# Fitting a nanobody to a PIN-family toxin

How can one binder surface accommodate both grease and charge? The site on this target, a bacterial PIN-family toxin from a toxin-antitoxin system, sets leucines, valines and phenylalanines among glutamates, arginines and a lysine. Covering the nonpolar groups can be rewarding, but polar groups that lose their water need new partners.

Target sequence: MGKETKEGLRVVLDTNVFVSALLFRGETAKLVRWWQEGKIVPVVTGETYDELVTALKYPKFKLSAEESKAVMNEEVLPYIDVIEVTHPVKGTSPDPDDDKFLSCAVSGKTTYLVTGDKGLLSLGQYRGLRITGVREFIEKMEKK

Starting nanobody (VHH): EVQLVESGGGLVQAGGSLRLSCVASGIDIEGNFLAWYRQPPGNERDWVATILHESTFYADSVKGRFTVSRDNAKNTLYLQMNSLEPEDTATYYCWDLQHDIWGQGTLVTVSS

Structure prediction before any mutation:
């Protein structure tokens, strides 16, 4: 059964932030606890979800196929909101491959896009969407 | 120096139990992505179980029989193995993803 609550803060996490939260110790790992508790709701599209699945299979992480599938099915899928792109964004980010995260964020009515990508960060804001780094996002969440 | 050291392997009859330990030194394992893998004789390593923050994950072949846990105060990862079968015979390794280090392994032999 997927994640049912929508009361938490709706966010888009770029793929590297998502992977860092799932696999590595550090401040980014707080995001996992927060989505398990319903404090944030990660929003994905089919395209951004597929990118995450592909990234977890990269040989450098040395996860078995069964292990990566278990992580996605048990730690990610129950807590995310999967949406369709209704407001595509094109030609906005310096790297066209990053437009998918903006499309997800706008279509998903999200408050934050959390990323380490300098191109996306250079936009600052986009149609009320706040584009921030991981450390800045965590600091804002902990002030509440 | 950074290392992981497994212990607790041995010979056990089918249906029995063993508890494996993996003691870490030179690193702090709290919150790390830690896994048990096993290598049956003549085969490749297979994933067994993972602990990630507070969540645990298990291969289908061991689900319900094995339990992974972590004691942060002792800097130790455990694998409790119940209802052992001859097919569980393998060298068991612990692995820390963040540092990409493996232990040297501990042999478990399950006789029928």
């Amino acid at each position: 059964m997927g994640k049912e609550t929508k009361e938490g803060l709706r966010v888009v996490l770029d793929t590297n932030v998502f992977v860092s939260a799932l696999l590595f110790r550090g401040e980014t790992a707080k995001l996992v606890r927060w989505w398990q508790e319903g404090k944030i709701v990660p929003v994905v599209t089919g395209e951004t979800y597929d990118e995450l699945v592909t990234a977890l299979k990269y040989p450098k992480f040395k996860l078995s196929a069964e292990e990566s599938k278990a992580v996605m099915n048990e730690e990610v899928l129950p807590y995310i909101d999967v949406i369709e792109v209704t407001h595509p964004v094109k030609g906005t980010s310096p790297d066209p491959d990053d437009d998918k995260f903006l499309s997800c964020a706008v279509s998903g009515k999200t408050t934050y896009l959390v990323t380490g990508d300098k191109g996306l960060l250079s936009l600052g804001q986009y149609r009320g969407l706040r584009i921030t780094g991981v450390r800045e996002f965590i600091e804002k969440m902990e002030k509440k | 120096e950074v290392q992981l050291v497994e212990s607790g392997g041995g010979l056990v009859q089918a249906g029995g139990s063993l508890r494996l330990s993996c003691v870490a030194s030179g690193i702090d394992i709290e919150g790390n992505f830690l896994a048990w893998y096993r290598q049956p004789p003549g085969n490749e390593r297979d994933w067994v179980a993972t602990i990630l923050h507070e969540s645990t994950f298990y291969a289908d072949s061991v689900k319900g029989r094995f339990t992974v846990s972590r004691d942060n105060a002792k800097n130790t990862l455990y694998l409790q193995m119940n209802s052992l079968e001859p097919e569980d015979t393998a060298t068991y390794y612990c692995w820390d993803l963040q540092h990409d280090i493996w232990g040297q392994g501990t042999l478990v032999t399950v006789s029928s």

All structures and binding effects here come from prediction and scoring, not from experiment. Residues are numbered sequentially along each chain, without an antibody numbering scheme. Each round alters the parent sequence, the best design so far, and its swaps are kept only if they improve on it.

## Round 1: D28→Q + F33→I

Problem: What happens when CDR1 loses a negative charge and trades an aromatic ring for a branched side chain?

Solution: Predicted affinity is much lower. In the parent, D28 forms a salt bridge and a backbone hydrogen bond with target R25, while F33 rests against target L23, L63, E67 and V71. Glutamine cannot form that salt bridge, and isoleucine offers less surface. The variant has no reliable placement, so either loss could be responsible.

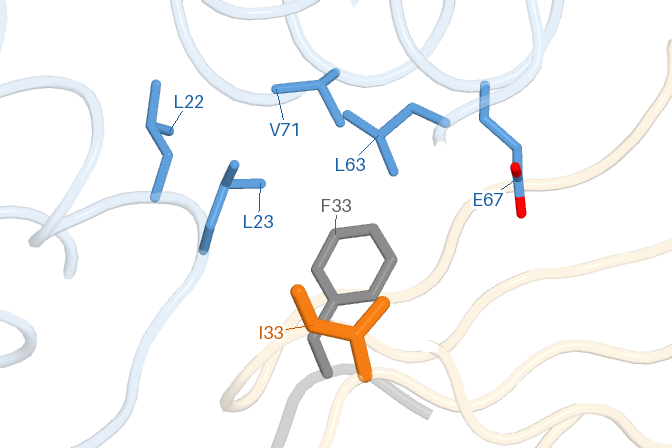
F33→I near target L22, L23, L63, E67 and V71, with the old side chain in gray, the new one in orange and target residues in blue. Throughout, dashed lines are the polar contacts of just the one model drawn; only those that persist from model to model count as bonds in the text.

## Round 2: S55→N + Q98→D

Problem: How does the binder fare with an amide in CDR2 and an acid in CDR3?

Solution: It is far less likely to bind, by the model. S55 hydrogen-bonds to target Q36 and E75, whereas Q98 only grazes target F24 and R25. Asparagine may be too long to reproduce serine's bonds, but without a dependable structure that remains a guess.

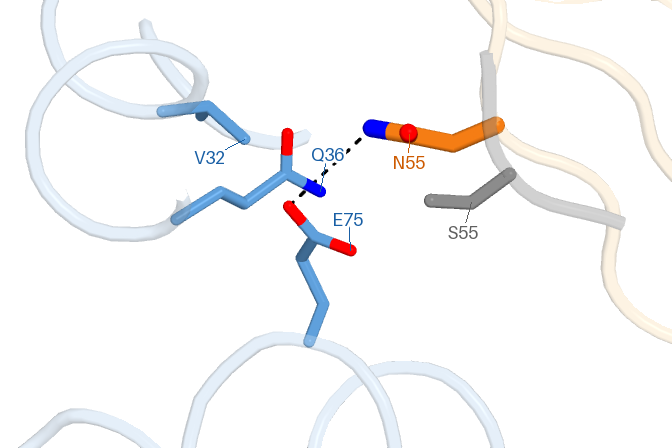
S55→N beside target V32, Q36 and E75.

## Round 3: S55→T + W95→K

Problem: What follows from adding a methyl group in CDR2 and replacing CDR3's tryptophan with lysine?

Solution: The pair is computed to be strongly unfavorable, and its binding geometry is uncertain. Threonine retains the hydroxyl that S55 offers target Q36 and E75. Lysine, however, removes a broad ring lying against target K62 and L63 and could bring like charges together.

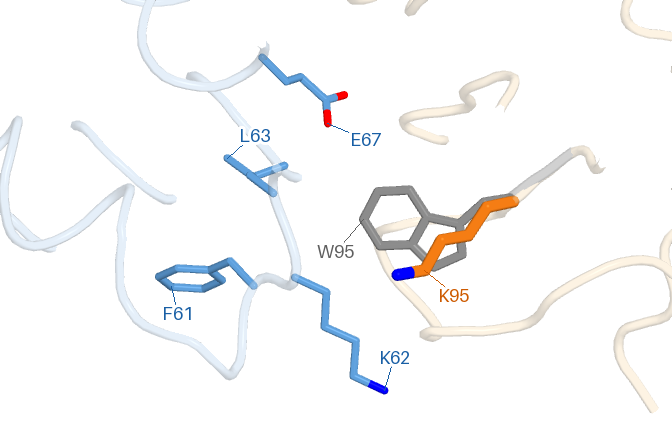
W95→K, overlaid on the parent's pose, with target F61, K62, L63 and E67.

## Round 4: F33→L + S55→T

Problem: What do two conservative swaps, in CDR1 and CDR2, do together?

Solution: Predicted affinity drops steeply, with no convincing complex. Leucine may fit the target surface around L23, L63 and V71 less well than F33, or threonine's methyl may disturb the bonds to target Q36 and E75. Keeping the chemical class does not guarantee keeping the fit.

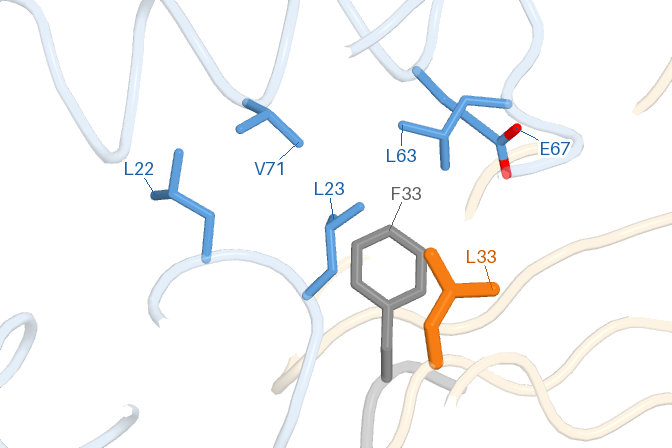
F33→L among target L22, L23, L63, E67 and V71.

## Round 5: I29→D + T50→N

Problem: What is the effect of an acid in CDR1 and an amide at the start of CDR2?

Solution: By the model, binding becomes much less likely. I29 hardly reaches target R25, though it might support its own loop. T50 hydrogen-bonds to target E67, a bond that asparagine's different geometry could spoil. The variant cannot be positioned with confidence, leaving both ideas unconfirmed.

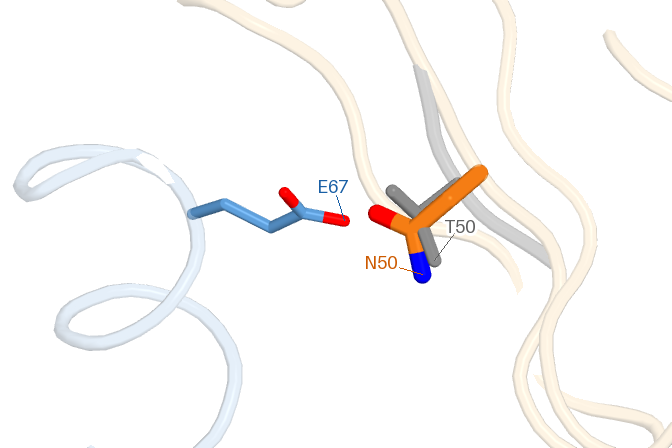
T50→N, superimposed on the parent's pose, beside target E67.

## Round 6: F33→M + E54→P

Problem: How do a flexible methionine in CDR1 and a rigid proline in CDR2 compare with the parent?

Solution: The combination is computed to be unfavorable, and no trustworthy arrangement emerges. Methionine replaces the ring that touches target L23, L63, E67 and V71. Proline removes E54's salt bridge to target R33 and may also bend the loop.

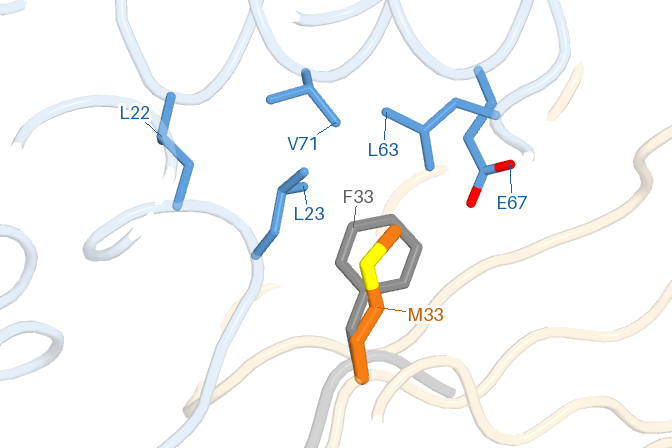
F33→M with target L22, L23, L63, E67 and V71.

## Round 7: W95→I + L97→F

Problem: What happens when one hydrophobic CDR3 residue shrinks and another grows?

Solution: Predicted affinity is far lower. The parent's W95 covers target K62 and L63, and L97 meets target F24 and L63. A ring added at 97 may not replace one lost at 95, although the variant's placement is too uncertain to show this.

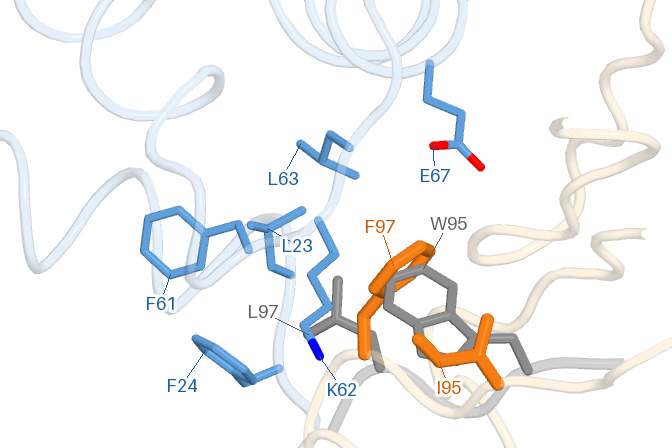
W95→I + L97→F near target L23, F24, F61, K62, L63 and E67.

## Round 8: F57→S + L97→N

Problem: How does the design respond to small polar residues in CDR2 and CDR3?

Solution: These swaps are computed to be highly unfavorable, with no well-defined complex. F57 lies along target A70, V71, E74 and E75, and L97 against target F24 and L63. Serine and asparagine probably surrender nonpolar burial at both patches.

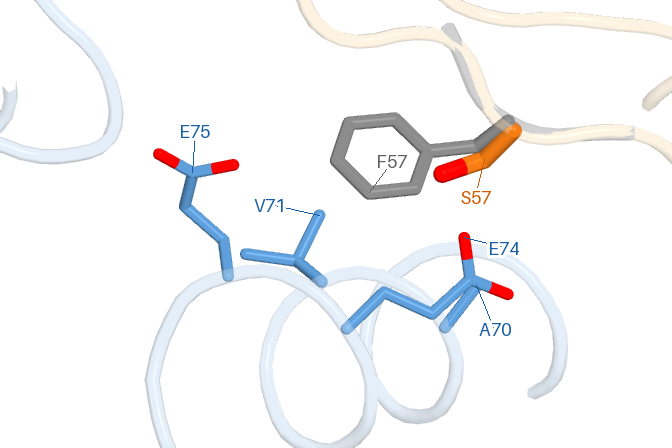
F57→S, placed on the parent's pose, with target A70, V71, E74 and E75.

## Round 9: T50→Q + D100→E

Problem: What does lengthening a polar residue in CDR2 and an acid in CDR3 do?

Solution: The variant is much less likely to bind, by the model, and its orientation is unresolved. T50 bonds to target E67, and D100 forms a salt bridge with target K62. Both replacements could make similar bonds in principle, but their extra reach may misplace the polar tips.

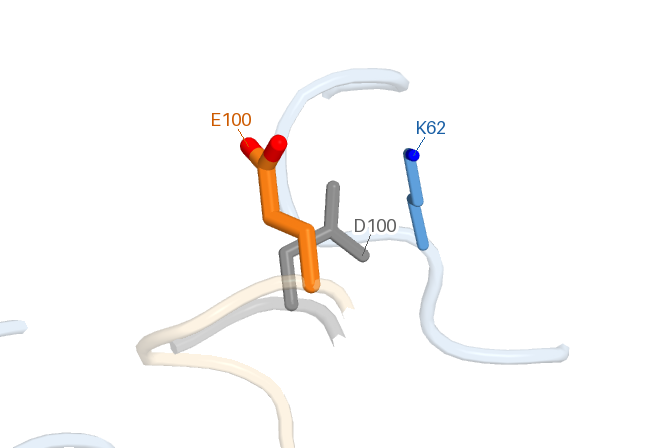
D100→E, overlaid on the parent's pose, next to target K62.

## Round 10: F33→R + H53→F

Problem: What results from an arginine in CDR1 and a phenylalanine in CDR2?

Solution: Predicted affinity is much higher, and this becomes the parent sequence. Binder R33 retains F33's contact with target L63 and adds a hydrogen bond to the backbone of target F61. H53 had bonded to the target's A21 backbone and touched A29 and V32; F53 instead lies against target R25 and A29. Binder L52 also gains contact with target L23.

Arginine's long stem and polar tip plausibly suit this mixed surface, though neither swap can be credited alone. The gain comes despite losing D28's bonds to target R25 and framework Y37's bond to the target's S64 backbone.

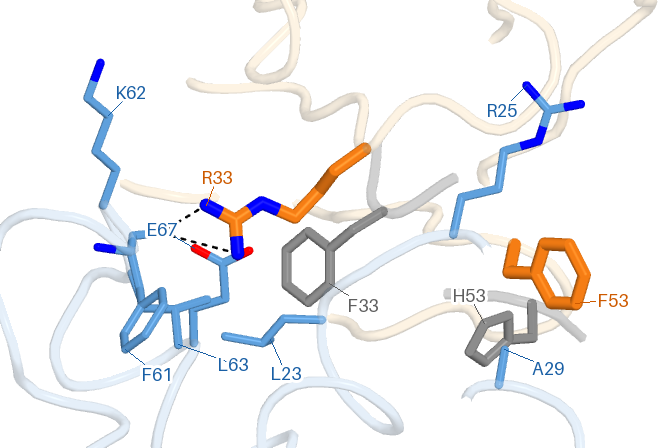
F33→R + H53→F with target L23, R25, A29, F61, K62, L63 and E67.

## Round 11: R33→W + Y58→M

Problem: How does the new parent fare with tryptophan in CDR1 and methionine in CDR2?

Solution: Binding is far less likely, by the model, which finds no reliable fit. Tryptophan may be too bulky and rigid to reach the target's F61 backbone as arginine does. Y58 merely brushes target A70, so any cost there could be indirect.

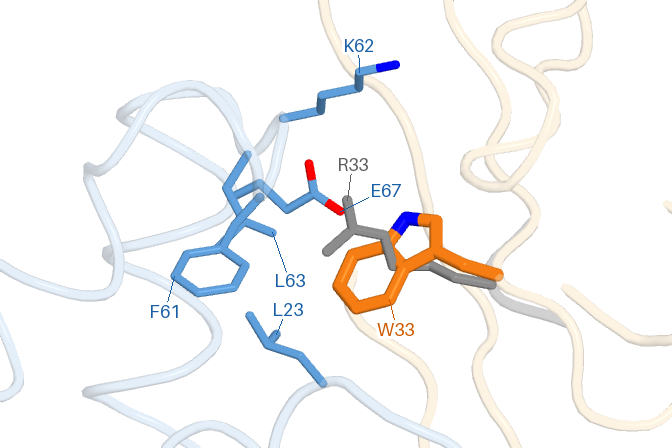
R33→W, superimposed on the parent's pose, near target L23, F61, K62, L63 and E67.

## Round 12: E30→R + F57→H

Problem: What comes of reversing a CDR1 charge and making a CDR2 ring polar?

Solution: The change is computed to be strongly unfavorable. Yet R30 keeps the backbone hydrogen bond to target R25, and H57 keeps F57's packing while adding hydrogen bonds to target E74 and E75. Binder N32 gains a bond to target R25, and binder R33 a salt bridge to target E67.

These contacts do not explain the decline. Repulsion between R30 and target R25, or the cost of stripping water from histidine, might contribute.

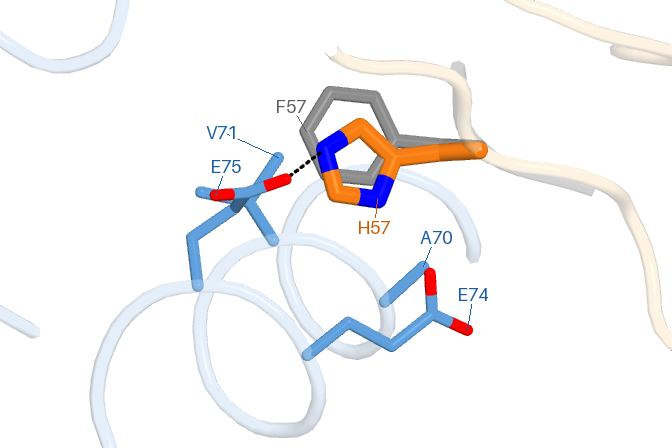
F57→H against target A70, V71, E74 and E75.

## Round 13: E30→D + G31→R

Problem: What happens when CDR1's glutamate is shortened and the adjacent glycine becomes arginine?

Solution: Predicted affinity falls sharply. D30 loses E30's backbone hydrogen bond to target R25. R31 makes such a bond and packs against R25, which glycine scarcely reached. Bringing two positive groups together, or restricting the loop's backbone, may outweigh that contact.

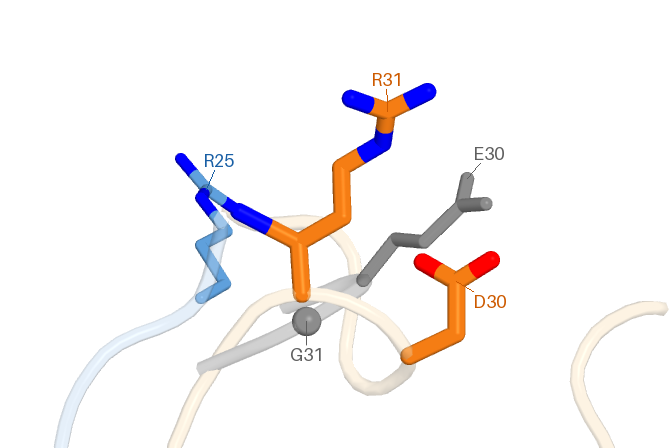
E30→D + G31→R beside target R25.

## Round 14: R33→Q + L52→V

Problem: What is the effect of shorter side chains in CDR1 and CDR2?

Solution: The design is much less likely to bind, by the model, and has no credible placement. Glutamine lacks the charge and reach of the arginine that bonds to the target's F61 backbone. Valine may fall short of target L23, which L52 touches.

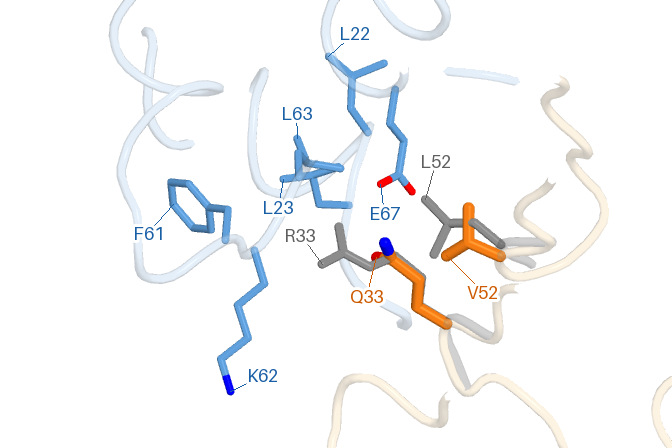
R33→Q + L52→V, laid over the parent's pose, with target L22, L23, F61, K62, L63 and E67.

## Round 15: L52→R + F57→L

Problem: How does CDR2 fare when a leucine becomes arginine and a phenylalanine becomes leucine?

Solution: The pair is computed to be strongly favorable and is carried forward. Where L52 packed against target L23, R52 hydrogen-bonds to the backbones of target A21, L22 and F24. These sit where a helix gives way to a loop, and exposed carbonyls there should suit arginine's several donors. L57 still covers target A70, V71, E74 and E75, so that contact needs no ring.

Binder D28 regains its bonds to target R25, and binder N32 adds another. Binder R33 loses its bond to target F61, and F53 leaves target R25. R52 is an attractive explanation, but its contribution is not isolated.

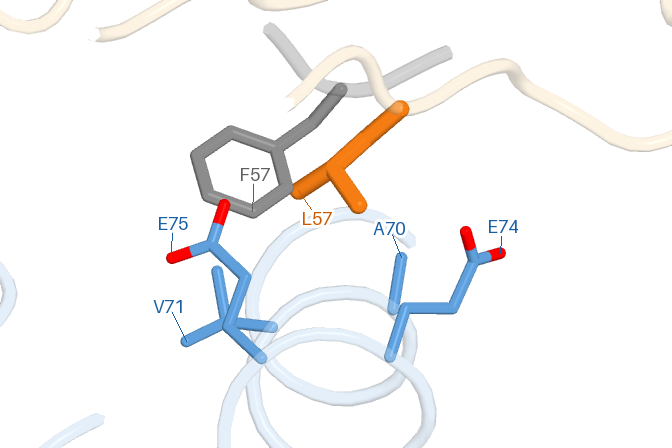
F57→L alongside target A70, V71, E74 and E75.

## Round 16: G31→D + E54→Q

Problem: What follows from adding a negative charge to CDR1 while removing one from CDR2?

Solution: Predicted affinity is lower. D31 forms a salt bridge with target R33, whereas G31 only skimmed target R25. Neither E54 in this parent nor Q54 holds a steady target contact. The contacts leave the loss unexplained, though the loop may need glycine's freedom.

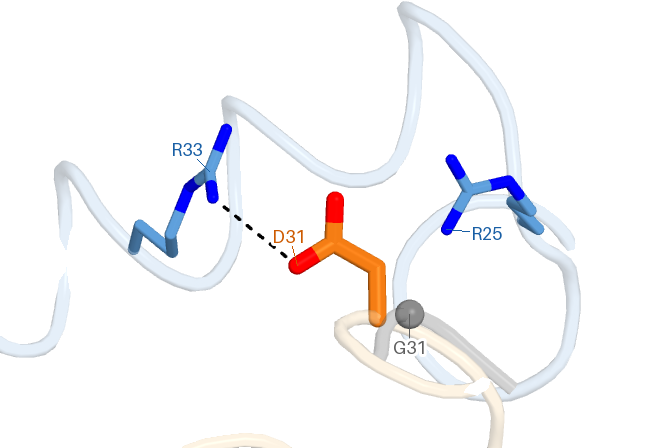
G31→D near target R25 and R33.

## Round 17: G31→D + L97→F

Problem: What does the same CDR1 aspartate do alongside a phenylalanine in CDR3?

Solution: The variant is less likely to bind, by the model. D31 now packs against target R25 and forms a salt bridge with it, while D28 loses its own, suggesting an exchange of partners with little net gain. F97 keeps L97's contacts with target L23 and F24 and adds F61, but the pair still falls short.

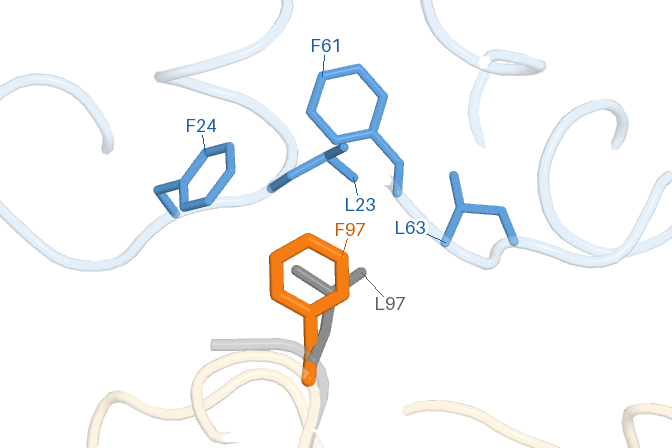
L97→F among target L23, F24, F61 and L63.

## What this target wants from a binder

The best design comes from round 15 and carries F33→R + L52→R + H53→F + F57→L. Its predicted affinity is much higher than the starting nanobody's, and its interface is modelled with confidence.

Final sequence: EVQLVESGGGLVQAGGSLRLSCVASGIDIEGNRLAWYRQPPGNERDWVATIRFESTLYADSVKGRFTVSRDNAKNTLYLQMNSLEPEDTATYYCWDLQHDIWGQGTLVTVSS

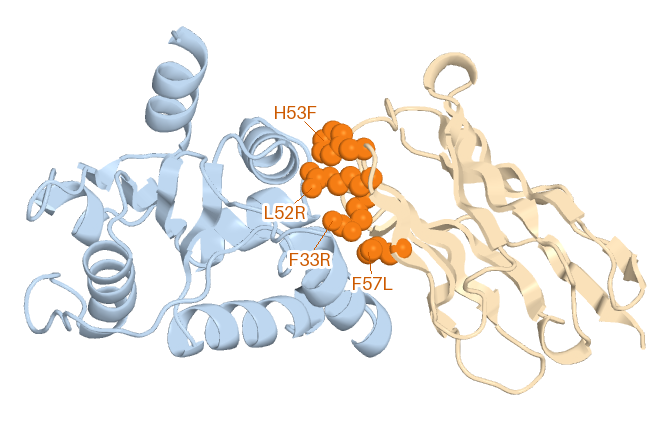
The final complex, with the target in pale blue, the binder in pale orange and side chains that differ from the start as orange spheres.

The predictions favor long, positive hydrogen-bond donors at binder positions 33 and 52. In the final model, R52 engages the target's A21, L22 and F24 backbone. Binder R33 bonds to the target's L22 backbone, packs against L23 and forms a salt bridge with E75.

They also favor hydrophobic cover around those bonds: binder F53 on target A29 and R33, L57 on the target helix from A70 to E75, W95 on target K62, and L97 on target L23 and F24. Framework W47 adds contact with target E66, E67 and A70.

Polar partners complete the interface. Binder D28 and N32 hold target R25, and D100 pairs with target K62. The hydroxyls of binder Y37 and T50 meet target E67, and that of S55 meets target E75.

The predictions discourage polar replacements at 57, smaller residues at 95, larger ones at 50 and 55, and charged replacements for G31. Because every swap was tested in a pair, these cautions are provisional. Above all, avoid judging a design by its added bonds, since several variants gain contacts while losing predicted affinity.